# Reading a nanobody interface with a DUF6869 protein

The starting design is a 119-residue nanobody whose binding loops lie against a mostly helical face of its target, a DUF6869 domain-containing protein from Rhodanobacteraceae.

Target sequence: MNAASDIDIAKAWVVVHKAEMDSEVRDANFWAYMSLDELRESNLERYWKVINEIWRLDDSDLILSNLAAGPIEDLLVSAGNIFIERIEVNTKVDERFRVMLGMVWKDDMPDDIWERVERAS

Starting design: EVQLVESGGGVVQPGGSLRLSCAASGSPISSYYLYWYRQAAGIERELIATITISGVTDYVDSVKGRFTISRDNSENTMYLQMNSLRAEDTGLYYCAAFRIFLGRLYKYWGQGTLVTVSS

The two are predicted to dock like this:
Amino acid sequence: MNAASDIDIAKAWVVVHKAEMDSEVRDANFWAYMSLDELRESNLERYWKVINEIWRLDDSDLILSNLAAGPIEDLLVSAGNIFIERIEVNTKVDERFRVMLGMVWKDDMPDDIWERVERAS
Amino acid sequence: EVQLVESGGGVVQPGGSLRLSCAASGSPISSYYLYWYRQAAGIERELIATITISGVTDYVDSVKGRFTISRDNSENTMYLQMNSLRAEDTGLYYCAAFRIFLGRLYKYWGQGTLVTVSS
């Protein structure tokens, strides 16, 4: 089975949130959530790349809040030690990413990762 | 959250038919993407059929034309009609319900029902 490209996953993920619930358009794009979930378990580098494609395509409050509450929080909880520096860089170069990071909750995040998130946001 | 219980598995001869049911409780299935998976001994769980919230169905090639997934939102139940069964269809059959909430994919699984196709 051929994997969809990072940009194709990102585009479809955005459409899922912009489309009407219970619509055929939303249904046709749902596969993106399944693909991203698979990447979270099997390929964190691609997972990170898709996250970055998403907010570059659409930085509306709707998209950023869903990124923060789901993928970004999950990444920081499970793999913050690997990705925190990249997140810090993103907050320095992009104001909307910094705003999004401010929407993230500590949850089960290691204390040292959370302190860096707080400083960067 | 939704709880799922499969039923309808059993022993059947090749060429026979079975109808599996997936009864849901705790939440209406109308807001979920629904799936049947199967797992044969020694191999990974395989997606075999899907039905979307809007009712669009899809199948893996190995079951196309033989299996039919359906949903009955009023009974809060999903079905898998299995016809022309073959020995390779033997396995544990799981129903699954997936939905999105607050940026996350939530996945719910039944415990499985056993289908054995033997002559």

Numbering is sequential along each chain and follows no antibody scheme. All structures and binding effects come from a computer model and its assessment of the interface; none is measured.

Binder Tyr33 in CDR1 joins Thr52 and Ser54 in CDR2 in hydrogen bonding to target Asp27. In CDR3, Phe98, Ile100 and Leu105 cover a patch formed by target Phe30, Tyr33 and Met34, while the backbone of binder Gly103 bonds to target Asn66. Binder Arg104 forms salt bridges with target Glu73 and Asp74, as binder Lys107 does with target Asp37. This design is the first running best, and each candidate mutates the running best of the moment.

## Candidate 1: G103S

Binder Gly103 hydrogen bonds through its backbone to target Asn66. What happens when it becomes serine?

Result: The mutation is predicted to diminish binding sharply. The model cannot place the nanobody reliably, which suggests that the site lacks room for a side chain or needs glycine's unusual backbone angles.

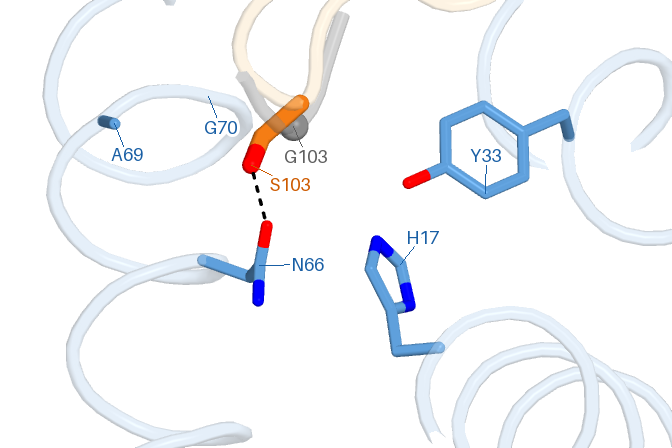
G103S near target Tyr33, Asn66 and Gly70, with the old residue in gray, the new in orange and target residues in blue. Each close-up shows one of several predicted models, with close polar atoms joined by dashes; the text goes by what most predictions agree on, which may be fewer bonds.

## Candidate 2: G103Y

How does a large aromatic tyrosine fare in place of the same binder glycine, beside target Asn66?

Result: Predicted affinity falls steeply. Again no dependable binding arrangement emerges, so the ring apparently cannot make up for losing glycine's compactness or flexibility.

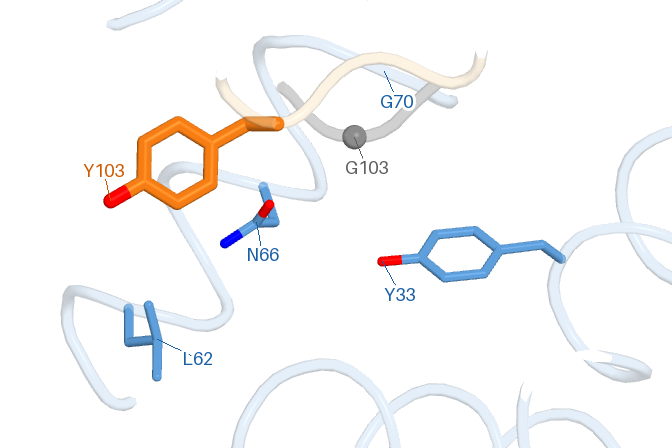
G103Y with target Tyr33, Leu62, Asn66 and Gly70.

## Candidate 3: T52V

Binder Thr52 rests against target Asp27 and hydrogen bonds to it. What follows from valine, which has a similar shape but no hydroxyl?

Result: The modelled interface improves, and T52V enters the running best. Val52 still lies against Asp27 without the hydrogen bond, while binder Ile53 loses touch with target Asp22. Since Asp27 has other polar partners, the hydroxyl may have cost more to remove from water than its bond repaid.

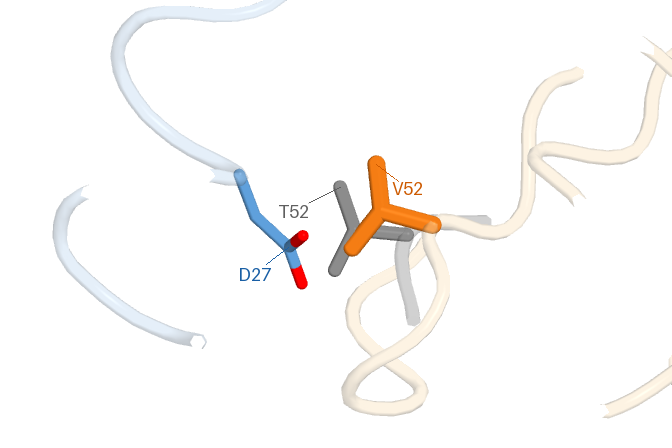
T52V beside target Asp27.

## Candidate 4: G103S + K107H

Binder Gly103 bonds to target Asn66, and binder Lys107 pairs with target Asp37. What do serine and a mostly uncharged histidine do in their places?

Result: This pair comes out far behind in the prediction, with no trustworthy placement on the target. G103S alone behaves similarly and could account for the drop, leaving histidine's effect unknown.

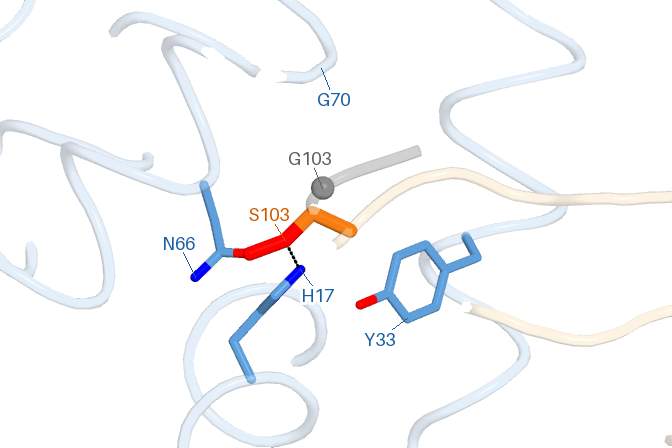
G103S with target His17, Tyr33, Asn66 and Gly70.

## Candidate 5: Y35V + I100Q

Binder Tyr35 touches target Met34, and binder Ile100 lies against target Phe30 and Tyr33. What if the first shrinks to valine and the second becomes polar glutamine?

Result: The modelled interface deteriorates badly, and the nanobody's position becomes uncertain. Both mutations take nonpolar surface away from the same patch, a plausible cause, though this candidate cannot separate their shares.

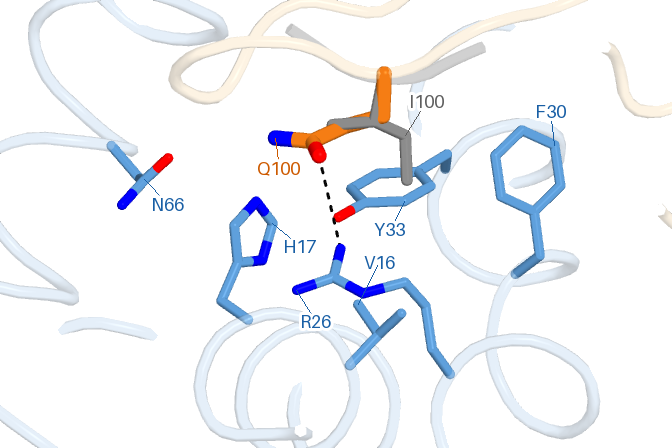
I100Q with target Val16, His17, Phe30 and Tyr33.

## Candidate 6: D58N + L102P

Binder Asp58 has no consistent target partner, while Leu102 grazes target Asn66, Ala69 and Gly70. How do asparagine and proline compare?

Result: Predicted affinity falls a long way. Asn58 stays out of contact and Pro102 settles against target Ala69. Elsewhere, binder Tyr33 loses its hydrogen bond to target Arg26, and binder Arg104 loses a salt bridge to target Asp107 that the running best has. Proline's rigid backbone may distort CDR3.

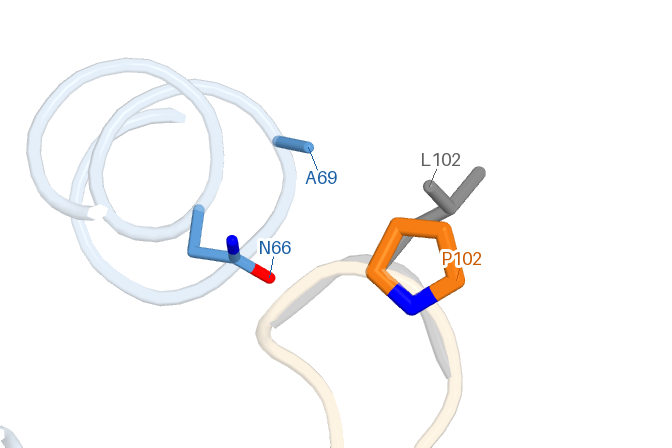
L102P beside target Asn66 and Ala69.

## Candidate 7: S54T + V56G

Binder Ser54 hydrogen bonds to target Asp27 through backbone and side chain, whereas Val56 makes no lasting contact. What comes of adding a methyl group at 54 and removing the side chain at 56?

Result: The pair is predicted to boost binding, and both mutations are carried forward. Thr54 keeps the bonds and also nestles against target Ser23, Glu24 and Asp27, while Gly56 remains off the interface. Binder Ile53 regains target Asp22, although binder Tyr33 loses its bond to target Arg26. Closer packing by threonine is a likely explanation, but glycine could also help the loop adjust.

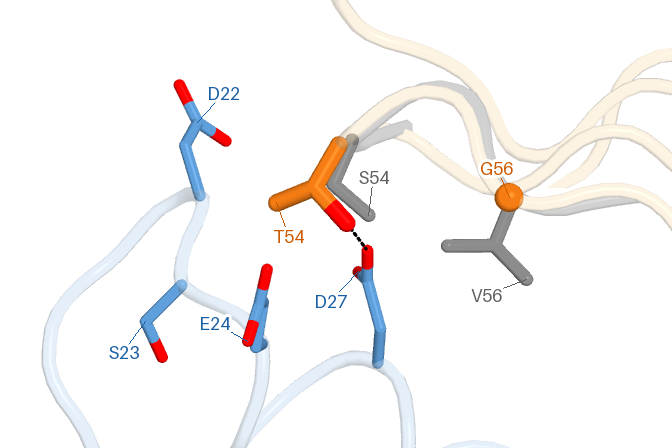
S54T + V56G with target Asp22, Ser23, Glu24 and Asp27.

## Candidate 8: Y33A

Binder Tyr33 hydrogen bonds to target Asp27 and leans on both Asp27 and Phe30. What is the effect of alanine here?

Result: The candidate comes out far behind in the prediction. Ala33 still touches target Phe30 but no longer reaches Asp27. Tyrosine probably matters because its ring and hydroxyl span the aromatic patch and the neighboring acid.

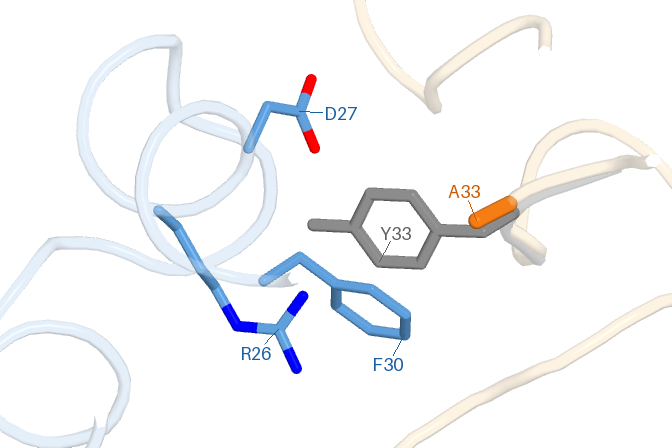
Binder Y33A with target Arg26, Asp27 and Phe30.

## Candidate 9: Y33F + G103L

Phenylalanine keeps the ring of binder Tyr33 but lacks the hydroxyl that bonds to target Asp27. How does it fare alongside leucine in place of binder Gly103, the partner of target Asn66?

Result: Together they are predicted to diminish binding greatly, and the model finds no convincing complex. The earlier replacements of Gly103 make leucine the likelier cause, so the hydroxyl's own value remains unresolved.

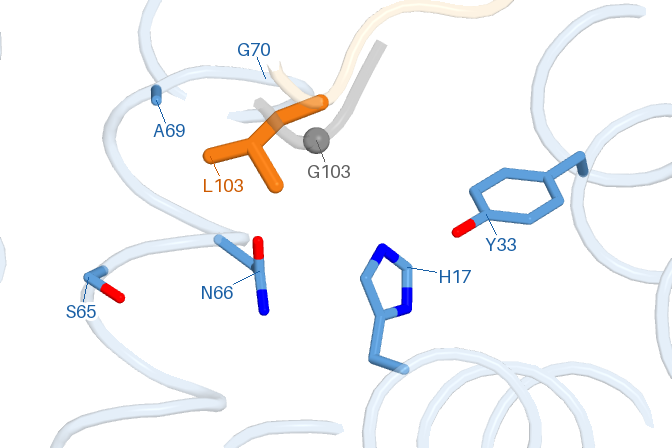
G103L with target Tyr33, Ser65, Asn66 and Gly70.

## Candidate 10: L102R + Y106L

Binder Leu102 brushes target Asn66, Ala69 and Gly70, and binder Tyr106 has no regular contact. What happens with arginine at 102 and leucine at 106?

Result: Predicted affinity rises, and both mutations join the running best. Arg102 skims the same residues, Leu106 remains unengaged, and binder Lys107 now sits near the like-charged target Arg40. These contacts do not explain the gain. Added positive charge may suit this acidic target, but neither mutation is tested alone.

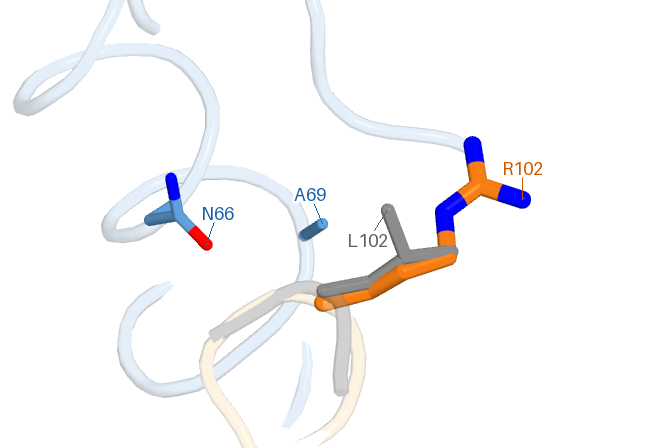
L102R beside target Asn66 and Ala69.

## Candidate 11: I53D + K107D

Binder Ile53 touches target Asp22, while binder Lys107 pairs with target Asp37 close to Arg40. What if both become aspartate?

Result: The modelled interface deteriorates severely. Binder Asp53 brings negative charge near target Asp22 and Asp27, and the aspartate at 107 has no stable partner. Repulsion and the lost salt bridge probably both contribute.

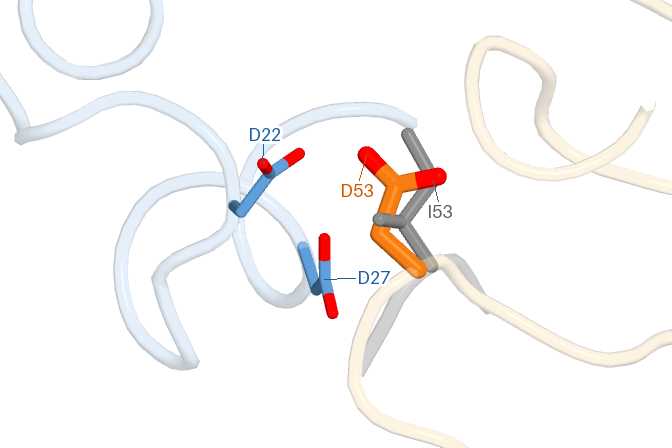
I53D with target Asp22 and Asp27.

## Candidate 12: R104N + K107I

Binder Arg104 forms salt bridges with target Glu73, Asp74 and Asp107 and bonds to the backbone of Ala69. Binder Lys107 pairs with target Asp37. How do neutral asparagine and isoleucine perform instead?

Result: Predicted affinity falls sharply. Asn104 retains the bond to Ala69, but Ile107 hardly reaches Asp37, and the salt bridges at both positions vanish. The loss of charge pairing is the likely cause.

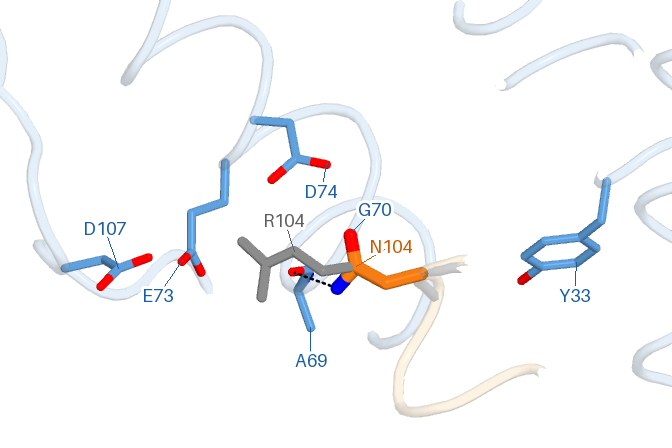
R104N with target Ala69, Glu73, Asp74 and Asp107.

## Candidate 13: F101Y + R102P

Binder Phe101 has no persistent contact, and Arg102 lightly meets target Asn66, Ala69 and Gly70. What do tyrosine and proline change?

Result: In the prediction, this candidate comes out far behind. Contacts at the mutated positions stay much the same, but binder Arg104 loses its packing against target Asp74 and its salt bridge to target Asp107. The resemblance to candidate 6 points toward proline.

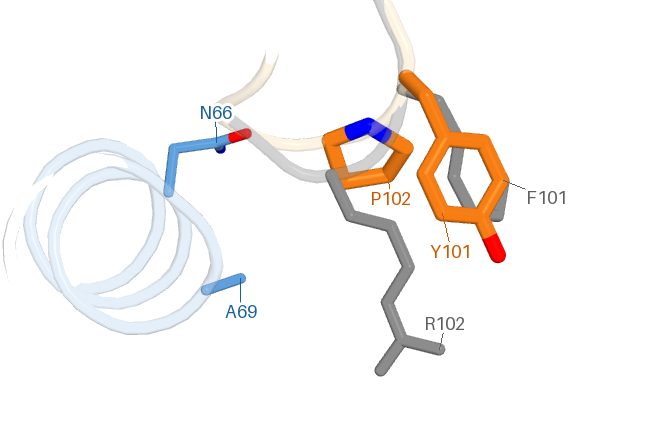
F101Y + R102P with target Asn66 and Ala69.

## Candidate 14: V52Y + G103D

Binder Val52 lies against target Asp27, and binder Gly103 bonds to target Asn66. What follows when they become tyrosine and aspartate?

Result: The mutations are predicted to diminish binding drastically, leaving no reliable picture of the contacts. Losing Gly103 is probably enough, although tyrosine might also crowd CDR2.

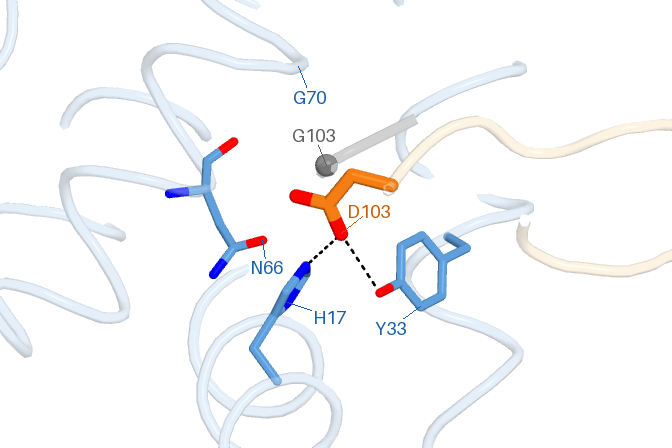
G103D with target His17, Tyr33, Asn66 and Gly70.

## Candidate 15: V52T + T54Q

Binder Val52 touches target Asp27, while binder Thr54 bonds to it and also meets target Ser23 and Glu24. How does restoring threonine at 52 work with glutamine at 54?

Result: The modelled interface deteriorates. Thr52 regains its hydrogen bond to Asp27. Gln54 reaches target Asp22 and bonds to its backbone, but now bonds to Asp27 only through its own backbone. Undoing T52V may explain the decline, with or without a cost from glutamine.

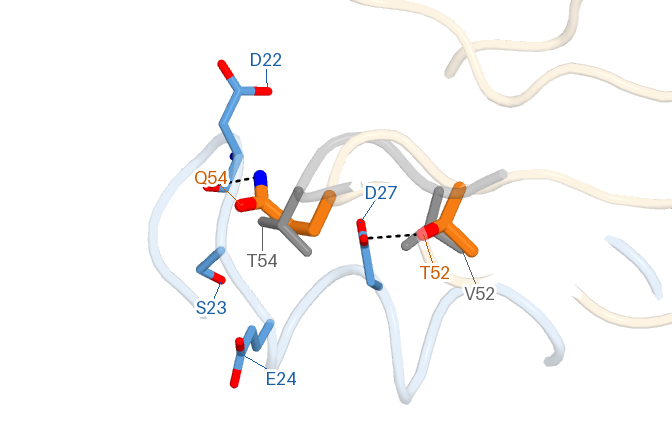
V52T + T54Q with target Asp22, Ser23, Glu24 and Asp27.

## Candidate 16: R102P

Binder Arg102 only skims target Asn66, Ala69 and Gly70. What does proline do here as the sole mutation?

Result: Predicted affinity falls steeply. Pro102 keeps those light contacts, yet binder Arg104 again loses its packing against target Asp74 and its bridge to target Asp107. Proline therefore suffices without F101Y, probably by bending the loop that presents Arg104.

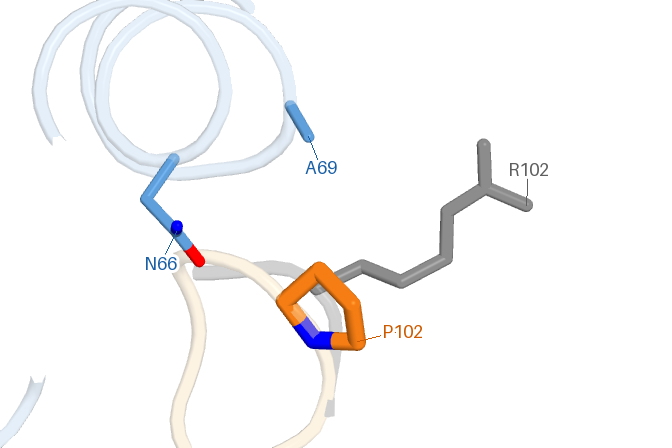
R102P beside target Asn66 and Ala69.

## Candidate 17: I100Q

Binder Ile100 sits against the rings of target Phe30 and Tyr33. How does glutamine fare when binder Tyr35 is left intact?

Result: It comes out behind in the prediction. Gln100 touches the same rings, but its polar amide probably suits them less than a branched hydrocarbon. The larger drop in candidate 5 hints that Y35V has its own cost, though the backgrounds differ.

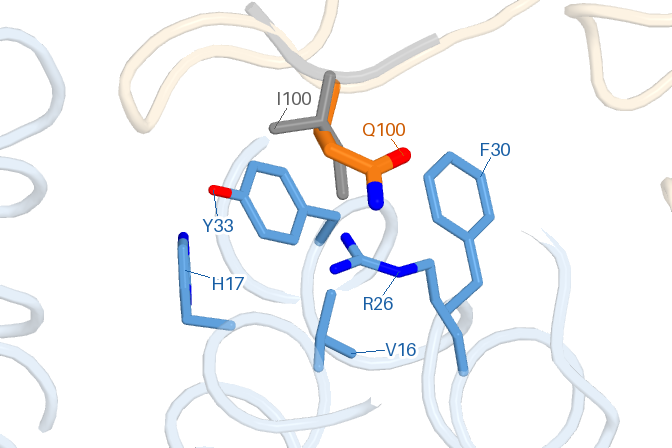
I100Q with target Arg26, Phe30 and Tyr33.

## Candidate 18: V52T + I100E

Binder Val52 contacts target Asp27, and binder Ile100 contacts target Phe30 and Tyr33. What happens with threonine at 52 and a charged glutamate at 100?

Result: The modelled interface deteriorates greatly. Thr52 bonds to Asp27, and Glu100 gains a salt bridge with target Arg26 while keeping Tyr33 and losing Phe30. Binder Thr54 also loses target Glu24. The new bridge apparently cannot offset the combined cost of lost nonpolar packing and the reversion at 52.

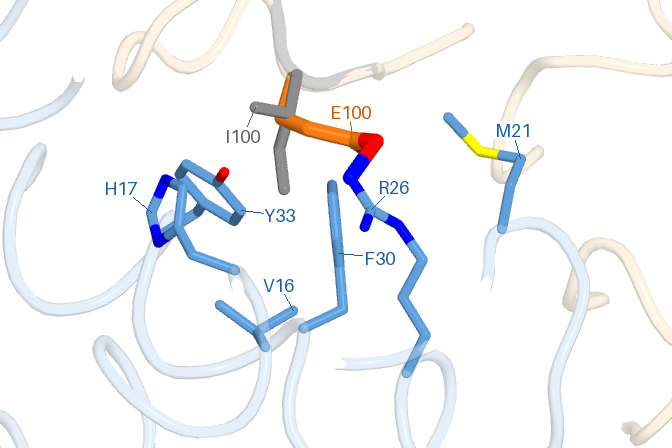
I100E with target Arg26, Phe30 and Tyr33.

## Candidate 19: R102I

Binder Arg102 makes glancing contact with target Asn66, Ala69 and Gly70. What does nonpolar isoleucine do in its place?

Result: The mutation is predicted to diminish binding. Ile102 fits more closely against Asn66 and Ala69, and binder Lys107 is no longer near target Arg40, but binder Arg104 stops packing against target Asp74. That shift, or the lost positive charge, may outweigh the closer fit.

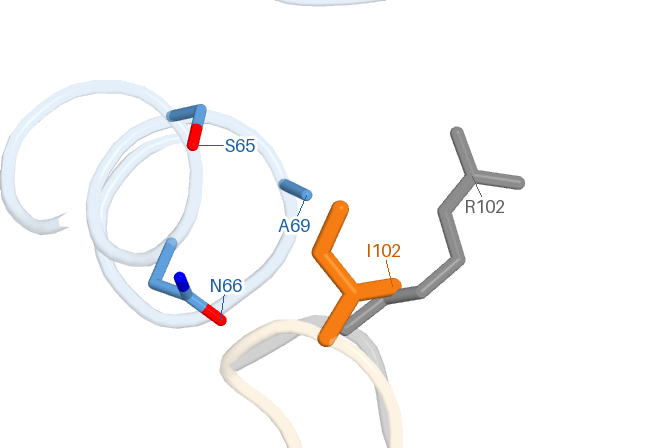
R102I with target Ser65, Asn66 and Ala69.

## The final design and what the target wants

Candidate 10 is the overall best. It carries T52V + S54T + V56G + L102R + Y106L and comes out far ahead of the start in the prediction, with a confidently modelled interface.

Final design: EVQLVESGGGVVQPGGSLRLSCAASGSPISSYYLYWYRQAAGIERELIATIVITGGTDYVDSVKGRFTISRDNSENTMYLQMNSLRAEDTGLYYCAAFRIFRGRLLKYWGQGTLVTVSS

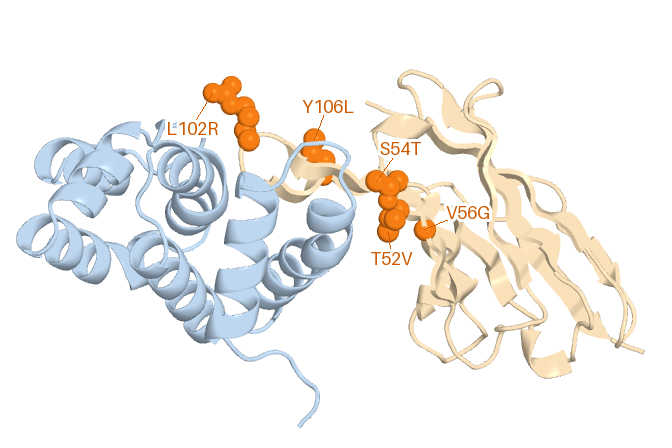
The final complex, with the target in pale blue, the binder in pale orange and side chains that differ from the start as orange spheres.

Around target Asp27, the predictions favor tyrosine at binder position 33, a compact nonpolar valine at 52 and a small hydrogen-bonding residue at 54, where threonine comes ahead together with Gly56. Isoleucine at 53 lies against target Asp22, where an acidic replacement appears unsuitable.

Over target Phe30, Tyr33 and Met34, they favor hydrophobic cover from binder Tyr35, Phe98, Ile100 and Leu105. A polar residue at 100 does less well even when it keeps the same neighbors. The surrounding acids appear to want positive partners: binder Arg104 for target Glu73, Asp74 and Asp107, and binder Lys107 for target Asp37.

The predictions also favor preserving the shape of CDR3. Arginine is preferred to isoleucine at binder position 102 despite its faint contacts. The clearest things to avoid are proline there and replacement of Gly103, since every candidate that gives position 103 a side chain loses a reliable modelled complex.